# Editing a minibinder against a Thalassotalea DUF481 protein

The target is a DUF481 domain-containing protein from Thalassotalea.

Target sequence: MTIKYLALALSVASANVYAEDEVVKLWSGDVDFGYTNLTGNTEESTMAGKVSVTRENKPWKWDVIAESLFSETEDDRTAEKYLAFTRLAYNFTEKNYVFGRATYETDKFSGYDYQSTLTAGVGWNLYDLETLDWDLEAGAGYRSSKVEDPTTGEDEDEPIVTLSTLVDWQFSETASFKQYLSYEKGDESDIAYSRSELKVQVIGALAMKLSYNVKYQSEVPEGSEDTDTETIVSVTYSF

Starting minibinder: SVARQLALAVMIREYMYQAANNLLRRAERRARRRREESGDGEEGEEAEEELRRTKIRARFMRRFADALFEEAVKEIEKEAQ

Co-folded model of the target and the binder:
């Protein structure tokens, strides 16, 4: 599973290295690998992977993110999550843009088989400095949710409106903080996301990352929790 | 310092190697358990195929860890000049 994501990241990283003949870099991204293992009285193992790729060729910006997380307790799977995200933005002024965004999320232990969205909207580059990037977005679209067990709830297909913000702050030469907040209001349920990342450089493109992710849903299938949290420590390669 | 950066790069490589080796160890345990429970049934065959795929995954993980380590060493050498 994680090997497929690693192979993709290596291909993108190689292209960036060999295409260097300009100060402007079109492609960038991160490859994250996280692993935790507990043995003894508690036996648990968690493995997480993330690949993020951005292509910025003004006035266009394209983002792709793929994530996976697997957890086992005593060799039985207790978490299996996947997320795919893509976003294409076009700046019609230096500070204003339009965007389209699609997400696909599956979590075998969430009560949903999958949840996906398609959203379009407008955004504002509130700050675009060397050390601080702050965007605000508002949009509307559609969410499709399919329950895993129809006895716990019903599939939902609903229009949504969204408000989100992303802060990317390089607060020192070797450390940065990224915060994403999102609220999706739907007729059937609301979903809120908070994703926090602290990244500290080790050497060159190699870093360590601490991630804290929260997902809240106002309506969930029977037997499921309305709030999920994750804390992940990972090694990151940036390109 | 050069020594600190190198120590961290070594620790990261070892961390990734441990992850690959533990992934293999768990897959081997699952294959043995399923063989004992099911013999050569469908469940046992699925576990053996998972083990084969896991061996390939672990090899790629170790190769990737080596590539990251080589890149880190190159950067350390550049900064020392």
């Amino acid at each position: 599973m994680t090997i497929k994501y690693l192979a993709l990241a290596l291909s993108v990283a190689s292209a960036n290295v060999y295409a260097e003949d300009e100060v402007v870099k079109l492609w960038s991204g991160d490859v994250d690998f996280g692993y935790t293992n507990l043995t003894g009285n508690t036996e648990e193992s968690t493995m997480a992977g993330k690949v993020s790729v951005t292509r910025e060729n003004k006035p266009w910006k394209w983002d792709v993110i793929a994530e996976s997380l697997f957890s086992e307790t005593e060799d039985d799977r207790t978490a299996e999550k996947y997320l795919a995200f893509t976003r294409l933005a076009y700046n019609f002024t230096e500070k204003n843009y339009v965007f389209g965004r699609a997400t696909y999320e599956t979590d075998k232990f969430s009560g949903y088989d999958y949840q996906s969205t398609l959203t379009a909207g407008v955004g504002w580059n509130l700050y675009d400095l060397e050390t601080l990037d702050w965007d605000l977005e508002a949009g509307a679209g559609y969410r499709s949710s399919k329950v895993e067990d129809p006895t716990t709830g019903e599939d939902e297909d609903e229009p949504i409106v969204t408000l989100s913000t992303l802060v990317d702050w390089q607060f020192s030469e070797t450390a940065s903080f990224k915060q994403y907040l999102s609220y999706e209001k739907g007729d059937e349920s609301d979903i809120a996301y908070s994703r926090s990342e602290l990244k500290v450089q080790v050497i060159g493109a190699l870093a360590m990352k601490l991630s804290y992710n929260v997902k809240y849903q106002s309506e969930v299938p029977e037997g499921s929790e309305d709030t999920d949290t994750e804390t992940i420590v990972s090694v990151t390669y940036s390109f | 310092s050069v020594a600190r950066q190198l120590a961290l790069a070594v620790m990261i490589r070892e961390y990734m190697y441990q992850a690959a080796n533990n992934l293999l160890r768990r897959a081997e345990r699952r294959a043995r358990r399923r063989r004992e429970e099911s013999g050569d049934g469908e469940e046992g065959e699925e576990a053996e195929e998972e083990l084969r795929r896991t061996k390939i995954r672990a090899r790629f993980m170790r190769r990737f860890a080596d590539a990251l380590f080589e890149e880190a060493v190159k950067e350390i050498e550049k900064e020392a000049q």

All structures and outcomes here come from model predictions, and none from experiment.

## 1. Q5V, R30H, E75Y

The mutant with Q5V, R30H and E75Y is predicted to bind the target less avidly than the running best, which is the starting design. The first two edits sit in the binder's first helix and the third in its second helix. Neither sequence settles into a reliable pose, so contacts can't explain the drop. All three edits are discarded.

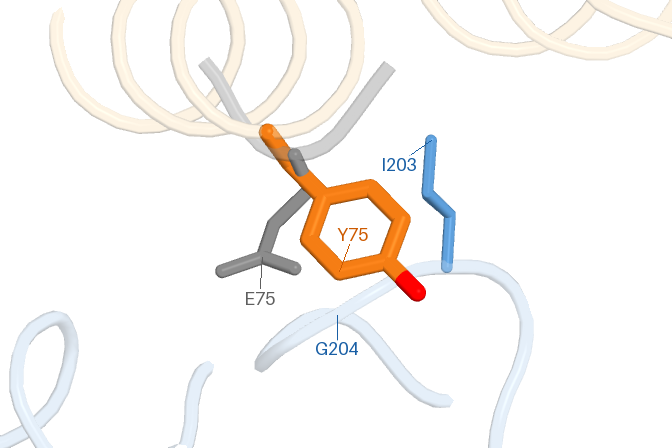
E75Y near target I203 and G204, with the old binder laid onto the new pose, the old side chain in gray, the new one in orange and target residues in blue. In every panel, a dashed line is a polar contact in that particular model; only those that persist from model to model count as bonds in the text.

## 2. M16L, F64Y, E79K

Once M16L, F64Y and E79K are in the sequence, predicted affinity is about unchanged. These are a conservative swap in the first helix, plus an added hydroxyl and a charge reversal in the second. The binder still can't be placed with any certainty, and the starting design stays.

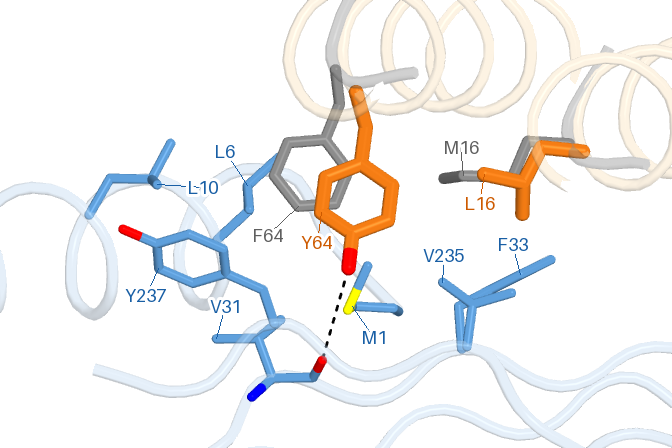
F64Y and M16L, with target residues including V31, F33, V235 and Y237.

## 3. F64M

Next to the running best, the F64M variant is predicted to bind about equally well. A flexible chain replaces a ring in the second helix, and it finds no lasting partner on the target. With no dependable starting pose to compare, this says little about the position. The edit is left out.

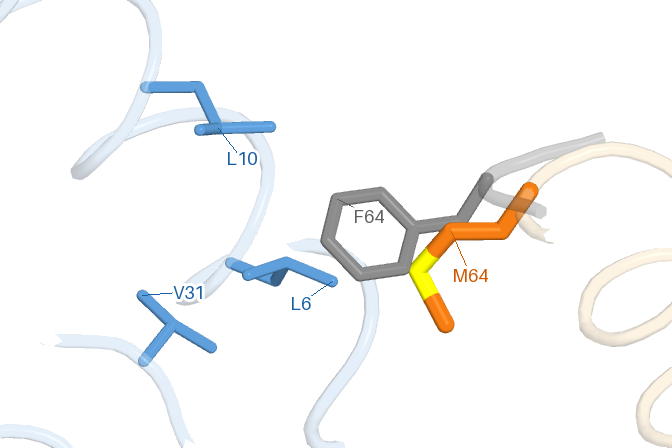
F64M with target L6, L10 and V31.

## 4. R29H

With R29H in place, computed binding stays roughly level. The first helix trades a long, positive side chain for a shorter, mostly neutral one, but the pose is uncertain both before and after. The starting design remains the running best.

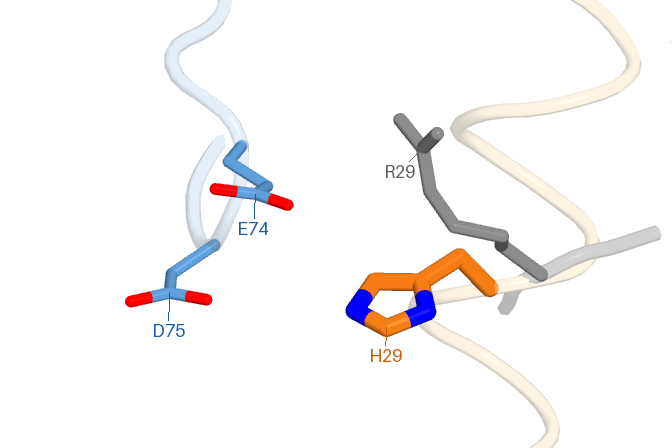
R29H with target E74 and D75.

## 5. R57M, M61S, A67F

The mutant combining R57M, M61S and A67F is predicted to be affinity-enhancing. The binder now has a defined pose, with all three second-helix positions against aromatic residues on the target's strands. Binder M57 meets target F70, binder S61 meets target F33, and binder F67 meets target Y237.

Removing a charge and adding a ring plausibly suits this hydrophobic surface, while the small serine may let the helix sit close. No edit can take the credit alone, and all three go into the new running best.

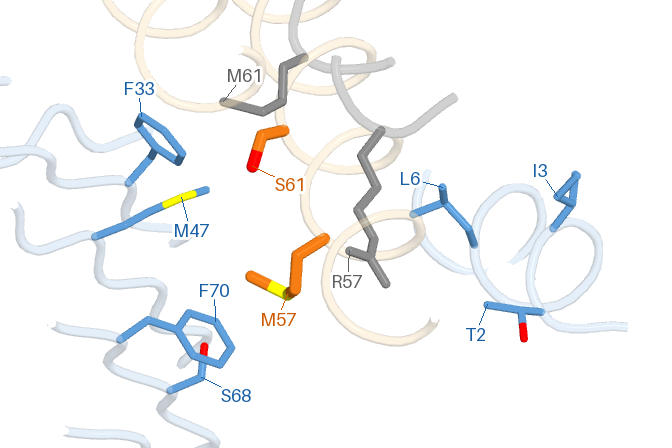
M61S and R57M, with target residues including F33, M47 and F70.

## 6. L23A, R26Y, F64I

The variant carrying L23A, R26Y and F64I is predicted to bind less avidly than the running best. In the first helix, binder L23 rests on target M47, whereas alanine only grazes target E72. Tyrosine at binder position 26 lies along target S45, E72, T73 and E74, but lacks the arginine's hydrogen bond to target S45.

In the second helix, isoleucine gives up the contacts of binder F64 with target V31, F33 and Y237, and just brushes target L6. Binder S61 also leaves target F33. Any of these losses could contribute, and none of the edits is kept.

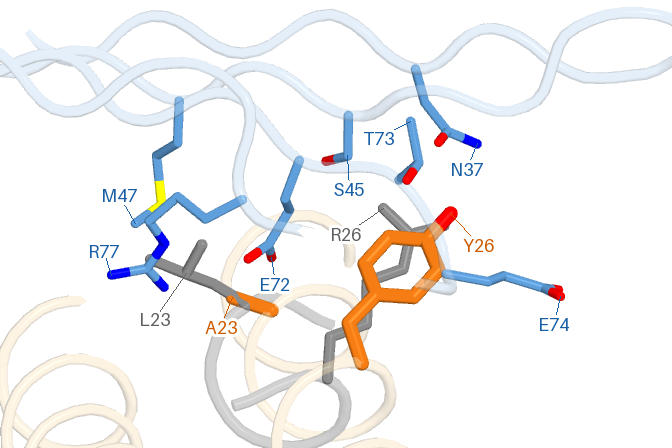
R26Y and L23A, with target residues including S45, M47, E72, T73 and E74.

## 7. Y15F, M16L, E71P

Once Y15F, M16L and E71P are in the sequence, expected affinity is far lower, and the pose becomes unreliable. In the running best, binder Y15 lies against target Y35 and hydrogen-bonds to its backbone. Binder M16 touches target F33, and binder E71 touches target Y237.

Phenylalanine has no hydroxyl to offer, and proline tends to disrupt a helix, here the second. Both are plausible causes, but neither can be separated from M16L. The set is dropped.

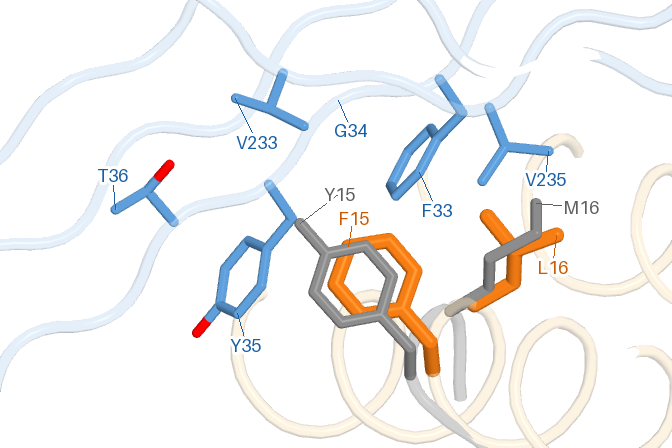
Y15F and M16L, with target residues including F33, Y35 and V235.

## 8. L23Y

Next to the running best, the L23Y variant is modelled to bind about equally well. Tyrosine keeps the leucine's contact with target M47 and extends to target Y35, S45, T46 and E72. It also hydrogen-bonds to target S45 and to the backbones of target S45 and F70.

The longer contact list brings no predicted gain, perhaps because burying polar groups costs about as much as the new bonds return. Leucine stays.

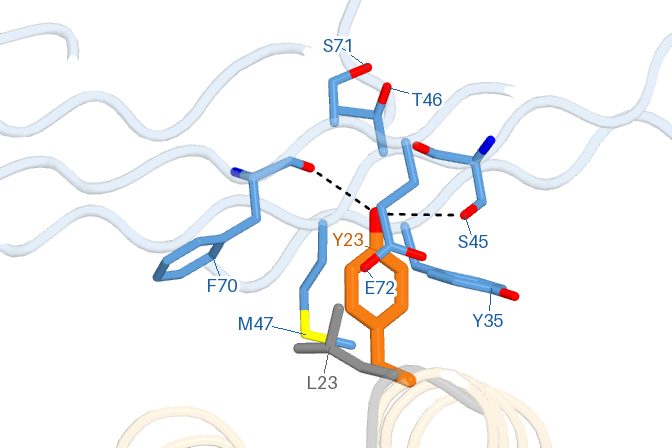
L23Y, with target residues including Y35, S45, M47, F70 and E72.

## 9. R34I, F60Y, F67L

With R34I, F60Y and F67L in place, predicted binding falls. Binder R34 loses its salt bridge to target D76. In the second helix, binder F60 gives up target L6 and binder F67 gives up target Y237. None of the replacements holds a consistent contact.

The neighboring charges rearrange too: binder R26 and R29 pair with target D75 as binder R30 and R33 leave it, and binder E50 comes away from target R77. The new pairs apparently don't cover the losses, and the edits are discarded.

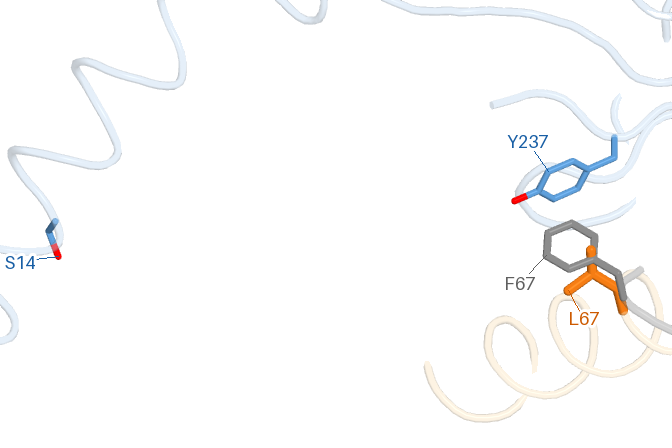
F67L with target S14 and Y237.

## 10. E50Q

The E50Q mutant is classed as roughly affinity-neutral in the prediction. Binder E50, in the second helix, forms a salt bridge with target R77, while glutamine only skims target R77 and E80. Binder R30 also loses touch with target D75.

Removing the charge at so little cost suggests that this salt bridge is worth little, as is common for pairs exposed to water. The running best is unchanged.

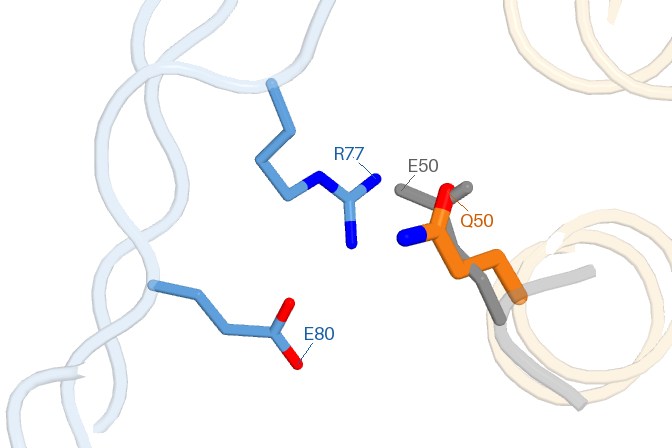
E50Q with target R77 and E80.

## 11. S61R

The S61R variant is expected to bind less avidly than the running best. Arginine still touches target F33, but the pose shifts. Binder I12 picks up target V202, L206 and M208, while binder R26 loses its hydrogen bond to target S45, binder R34 its salt bridge to target D76, and binder E50 its contact with target R77.

A long, charged side chain probably fits poorly here. The earlier move from methionine to serine is consistent with limited room, though it came with other edits. Serine stays.

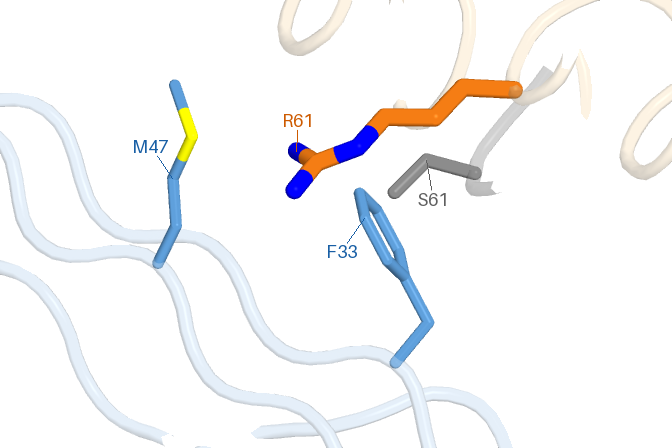
S61R with target F33 and M47.

## 12. E50F

Once E50F is in the sequence, predicted affinity is far higher. The salt bridge to target R77 gives way to a ring lying against target F70 and T78. The pose shifts as well: binder M16 gains target Y35, binder N22 gains target N37, and binder L23 gains target S45. Binder M16 and A19 leave target F33, and binder Y15 loses its hydrogen bond to the target Y35 backbone.

Since glutamine changed little, the benefit probably comes from the ring and the seating it allows, rather than from removing the charge. This mutant becomes the running best.

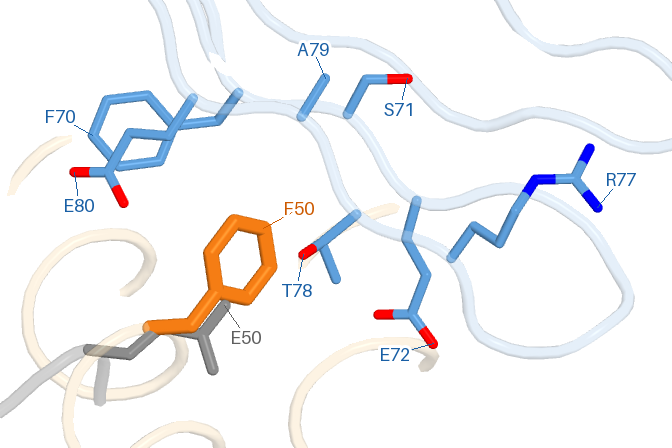
E50F, with target residues including F70, R77 and T78.

## 13. A9F, R26I, F60L

Next to the running best, the variant with A9F, R26I and F60L is predicted to bind worse. In the first helix, F9 covers target V202, I203 and L206, where alanine hardly reached target I203. However, isoleucine at binder position 26 trades a salt bridge to target E43 and a hydrogen bond to target S45 for simple contact with target E44 and E72. Binder L60 retains little of the phenylalanine's contact with target F33.

Binder R25 and R29 take over target E43, and binder R30 pairs with target E72. Meanwhile, binder I12 and M16 lose target V235, and binder A72 loses target I203. Whether A9F would help alone is unknown, and all three edits are dropped.

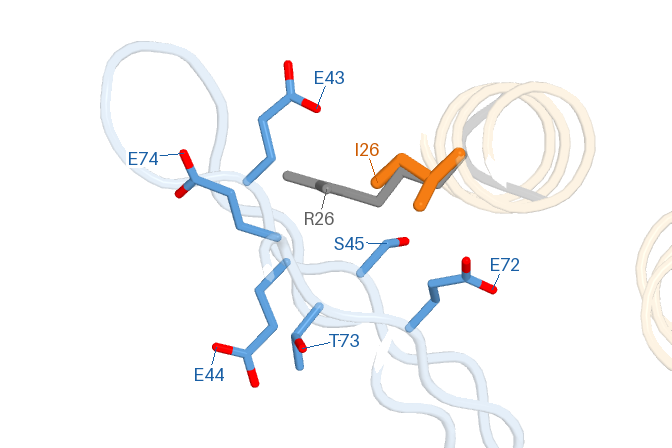
R26I, with target residues including E43, E44, S45 and E72.

## 14. A31V

With A31V in place, computed binding falls. Neither side chain at this first-helix position keeps up a contact with the target. Elsewhere, binder R26 gains a contact with target E72 and binder R34 a salt bridge to target D76, so the contacts don't explain the result. Valine's poorer fit to helical geometry is one possibility. Alanine stays.

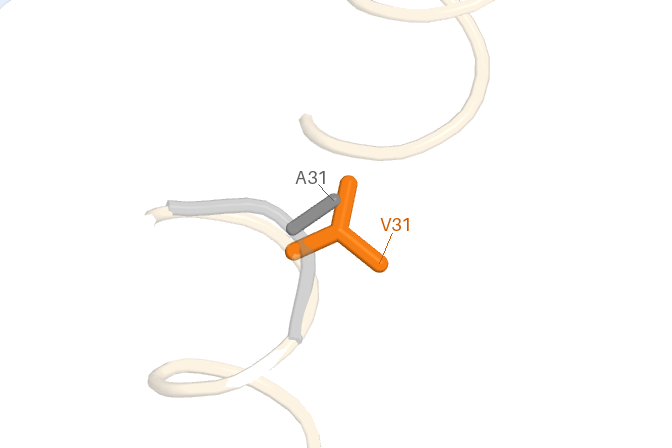
A31V, with no target residue close enough to be drawn.

## 15. F50L

The prediction classes the F50L mutant as strongly affinity-reducing. Leucine loses target F70 and only brushes target T78. Binder Y15 and M16 return to their earlier partners, the target Y35 backbone and target F33, and binder Q5 meets target I203. Binder M16 loses target Y35, binder N22 loses target N37, and binder L23 loses target S71.

Alongside glutamate and glutamine, this suggests that hydrophobicity alone isn't enough here: the ring's reach and flat face seem to matter. Phenylalanine stays.

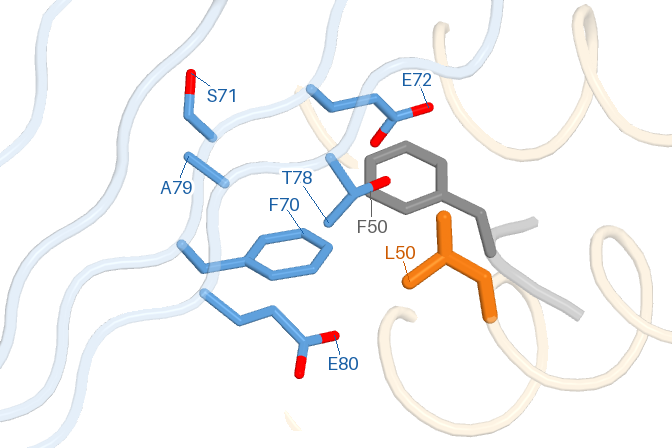
F50L, with target residues including F70 and T78.

## 16. T54V

The T54V variant is predicted to bind the target more avidly than the running best. One helical turn from binder F50, threonine makes only glancing contact with target M47 and F70, whereas valine sits firmly against target F70.

The two side chains have nearly the same shape, with a methyl replacing a hydroxyl. The gain therefore probably comes from a better nonpolar match to the target's ring. The edit joins the running best.

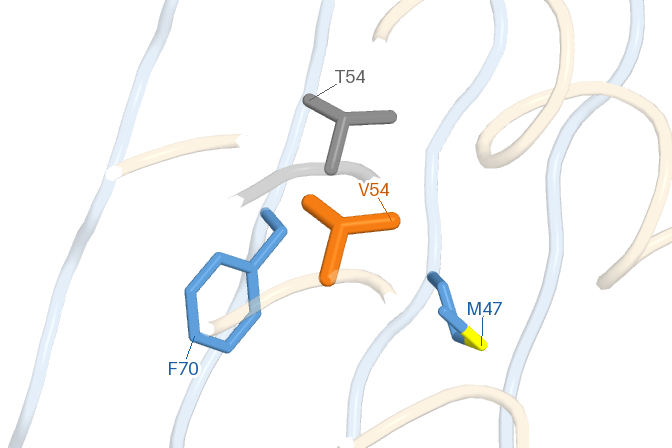
T54V with target M47 and F70.

## 17. R30V

Once R30V is in the sequence, expected affinity is about the same. Binder R30 lies along target E72, D76 and T78 and hydrogen-bonds to the target D76 backbone. Valine keeps only the contacts with target E72 and D76. Binder R26 gains target T73, and binder R53 loses target F70.

The arginine's extra interactions seem dispensable, but valine offers no advantage and isn't adopted.

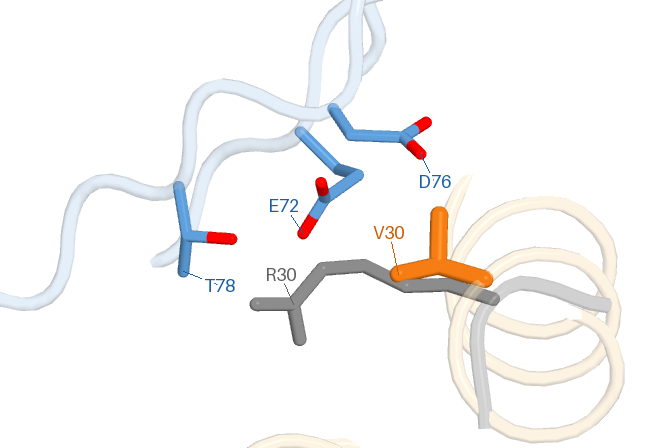
R30V with target E72, D76 and T78.

## 18. R26F

Next to the running best, the R26F variant is predicted to bind worse. The ring lies against target E43, E44, S45 and E72, but can't reproduce the arginine's salt bridge to target E43 or hydrogen bond to target S45. Binder L23 gains a backbone hydrogen bond to target S45, while binder R30 loses its bond to the target D76 backbone.

This acidic, polar patch seems to prefer a positive hydrogen-bond donor. The tyrosine and isoleucine mutants agree, although both carried other edits. Arginine stays.

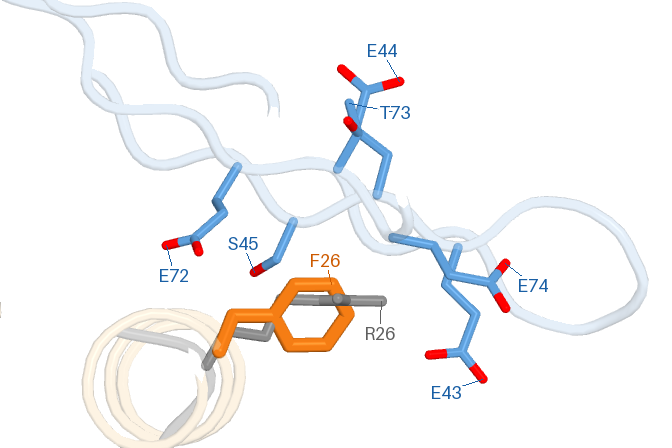
R26F, with target residues including E43, E44, S45 and E72.

## The final design

The best design overall carries E50F, T54V, R57M, M61S and A67F, all in the second helix. It is predicted to bind far better than the start, with a confidently modelled interface.

Final sequence: SVARQLALAVMIREYMYQAANNLLRRAERRARRRREESGDGEEGEEAEEFLRRVKIMARFSRRFADFLFEEAVKEIEKEAQ

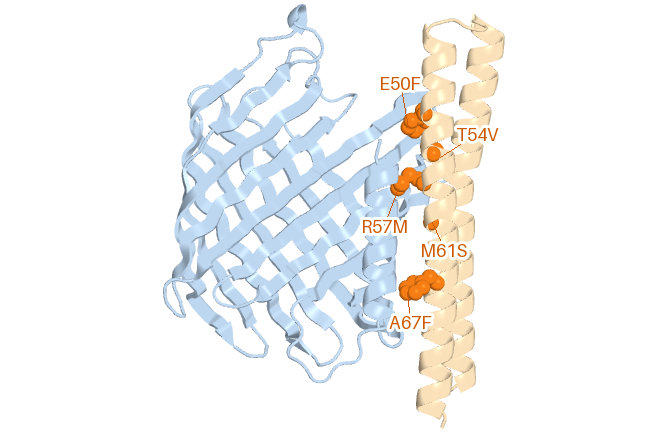
The whole final complex, with the target in pale blue, the binder in pale orange and the side chains that differ from the start as orange spheres.

## What this target wants from a binder

The predictions favor nonpolar cover for the hydrophobic residues on the target's strands. The clearest case is target F70, met by an aromatic ring at binder position 50, a small nonpolar valine at 54 and methionine at 57. Next along the helix, binder F60 and F64 cover target F33, and binder F64 and F67 meet target Y237, though support for these rings comes only from combined edits. Between them, binder position 61 appears to suit a small residue, and its serine hydrogen-bonds to target Y35.

In the first helix, binder Y15, M16 and A19 surround target Y35, and binder L23 meets target M47 and F70. Binder L8, I12, L68, A72 and I76 cover the patch formed by target V202, I203, L206, M208 and V235, although none of these was edited.

At the polar edge, the predictions favor arginine at binder position 26, facing target E43 and S45. Binder N22, R33 and R53 add polar links to target N37, D76 and E80, respectively. Binder position 30 tolerates valine, and position 23 tolerates tyrosine.

The predictions argue against leucine or a polar residue at binder position 50, arginine at 61, a hydrophobic replacement at 26 and valine at 31. Proline within the second helix is also suspect, though it was never tried alone.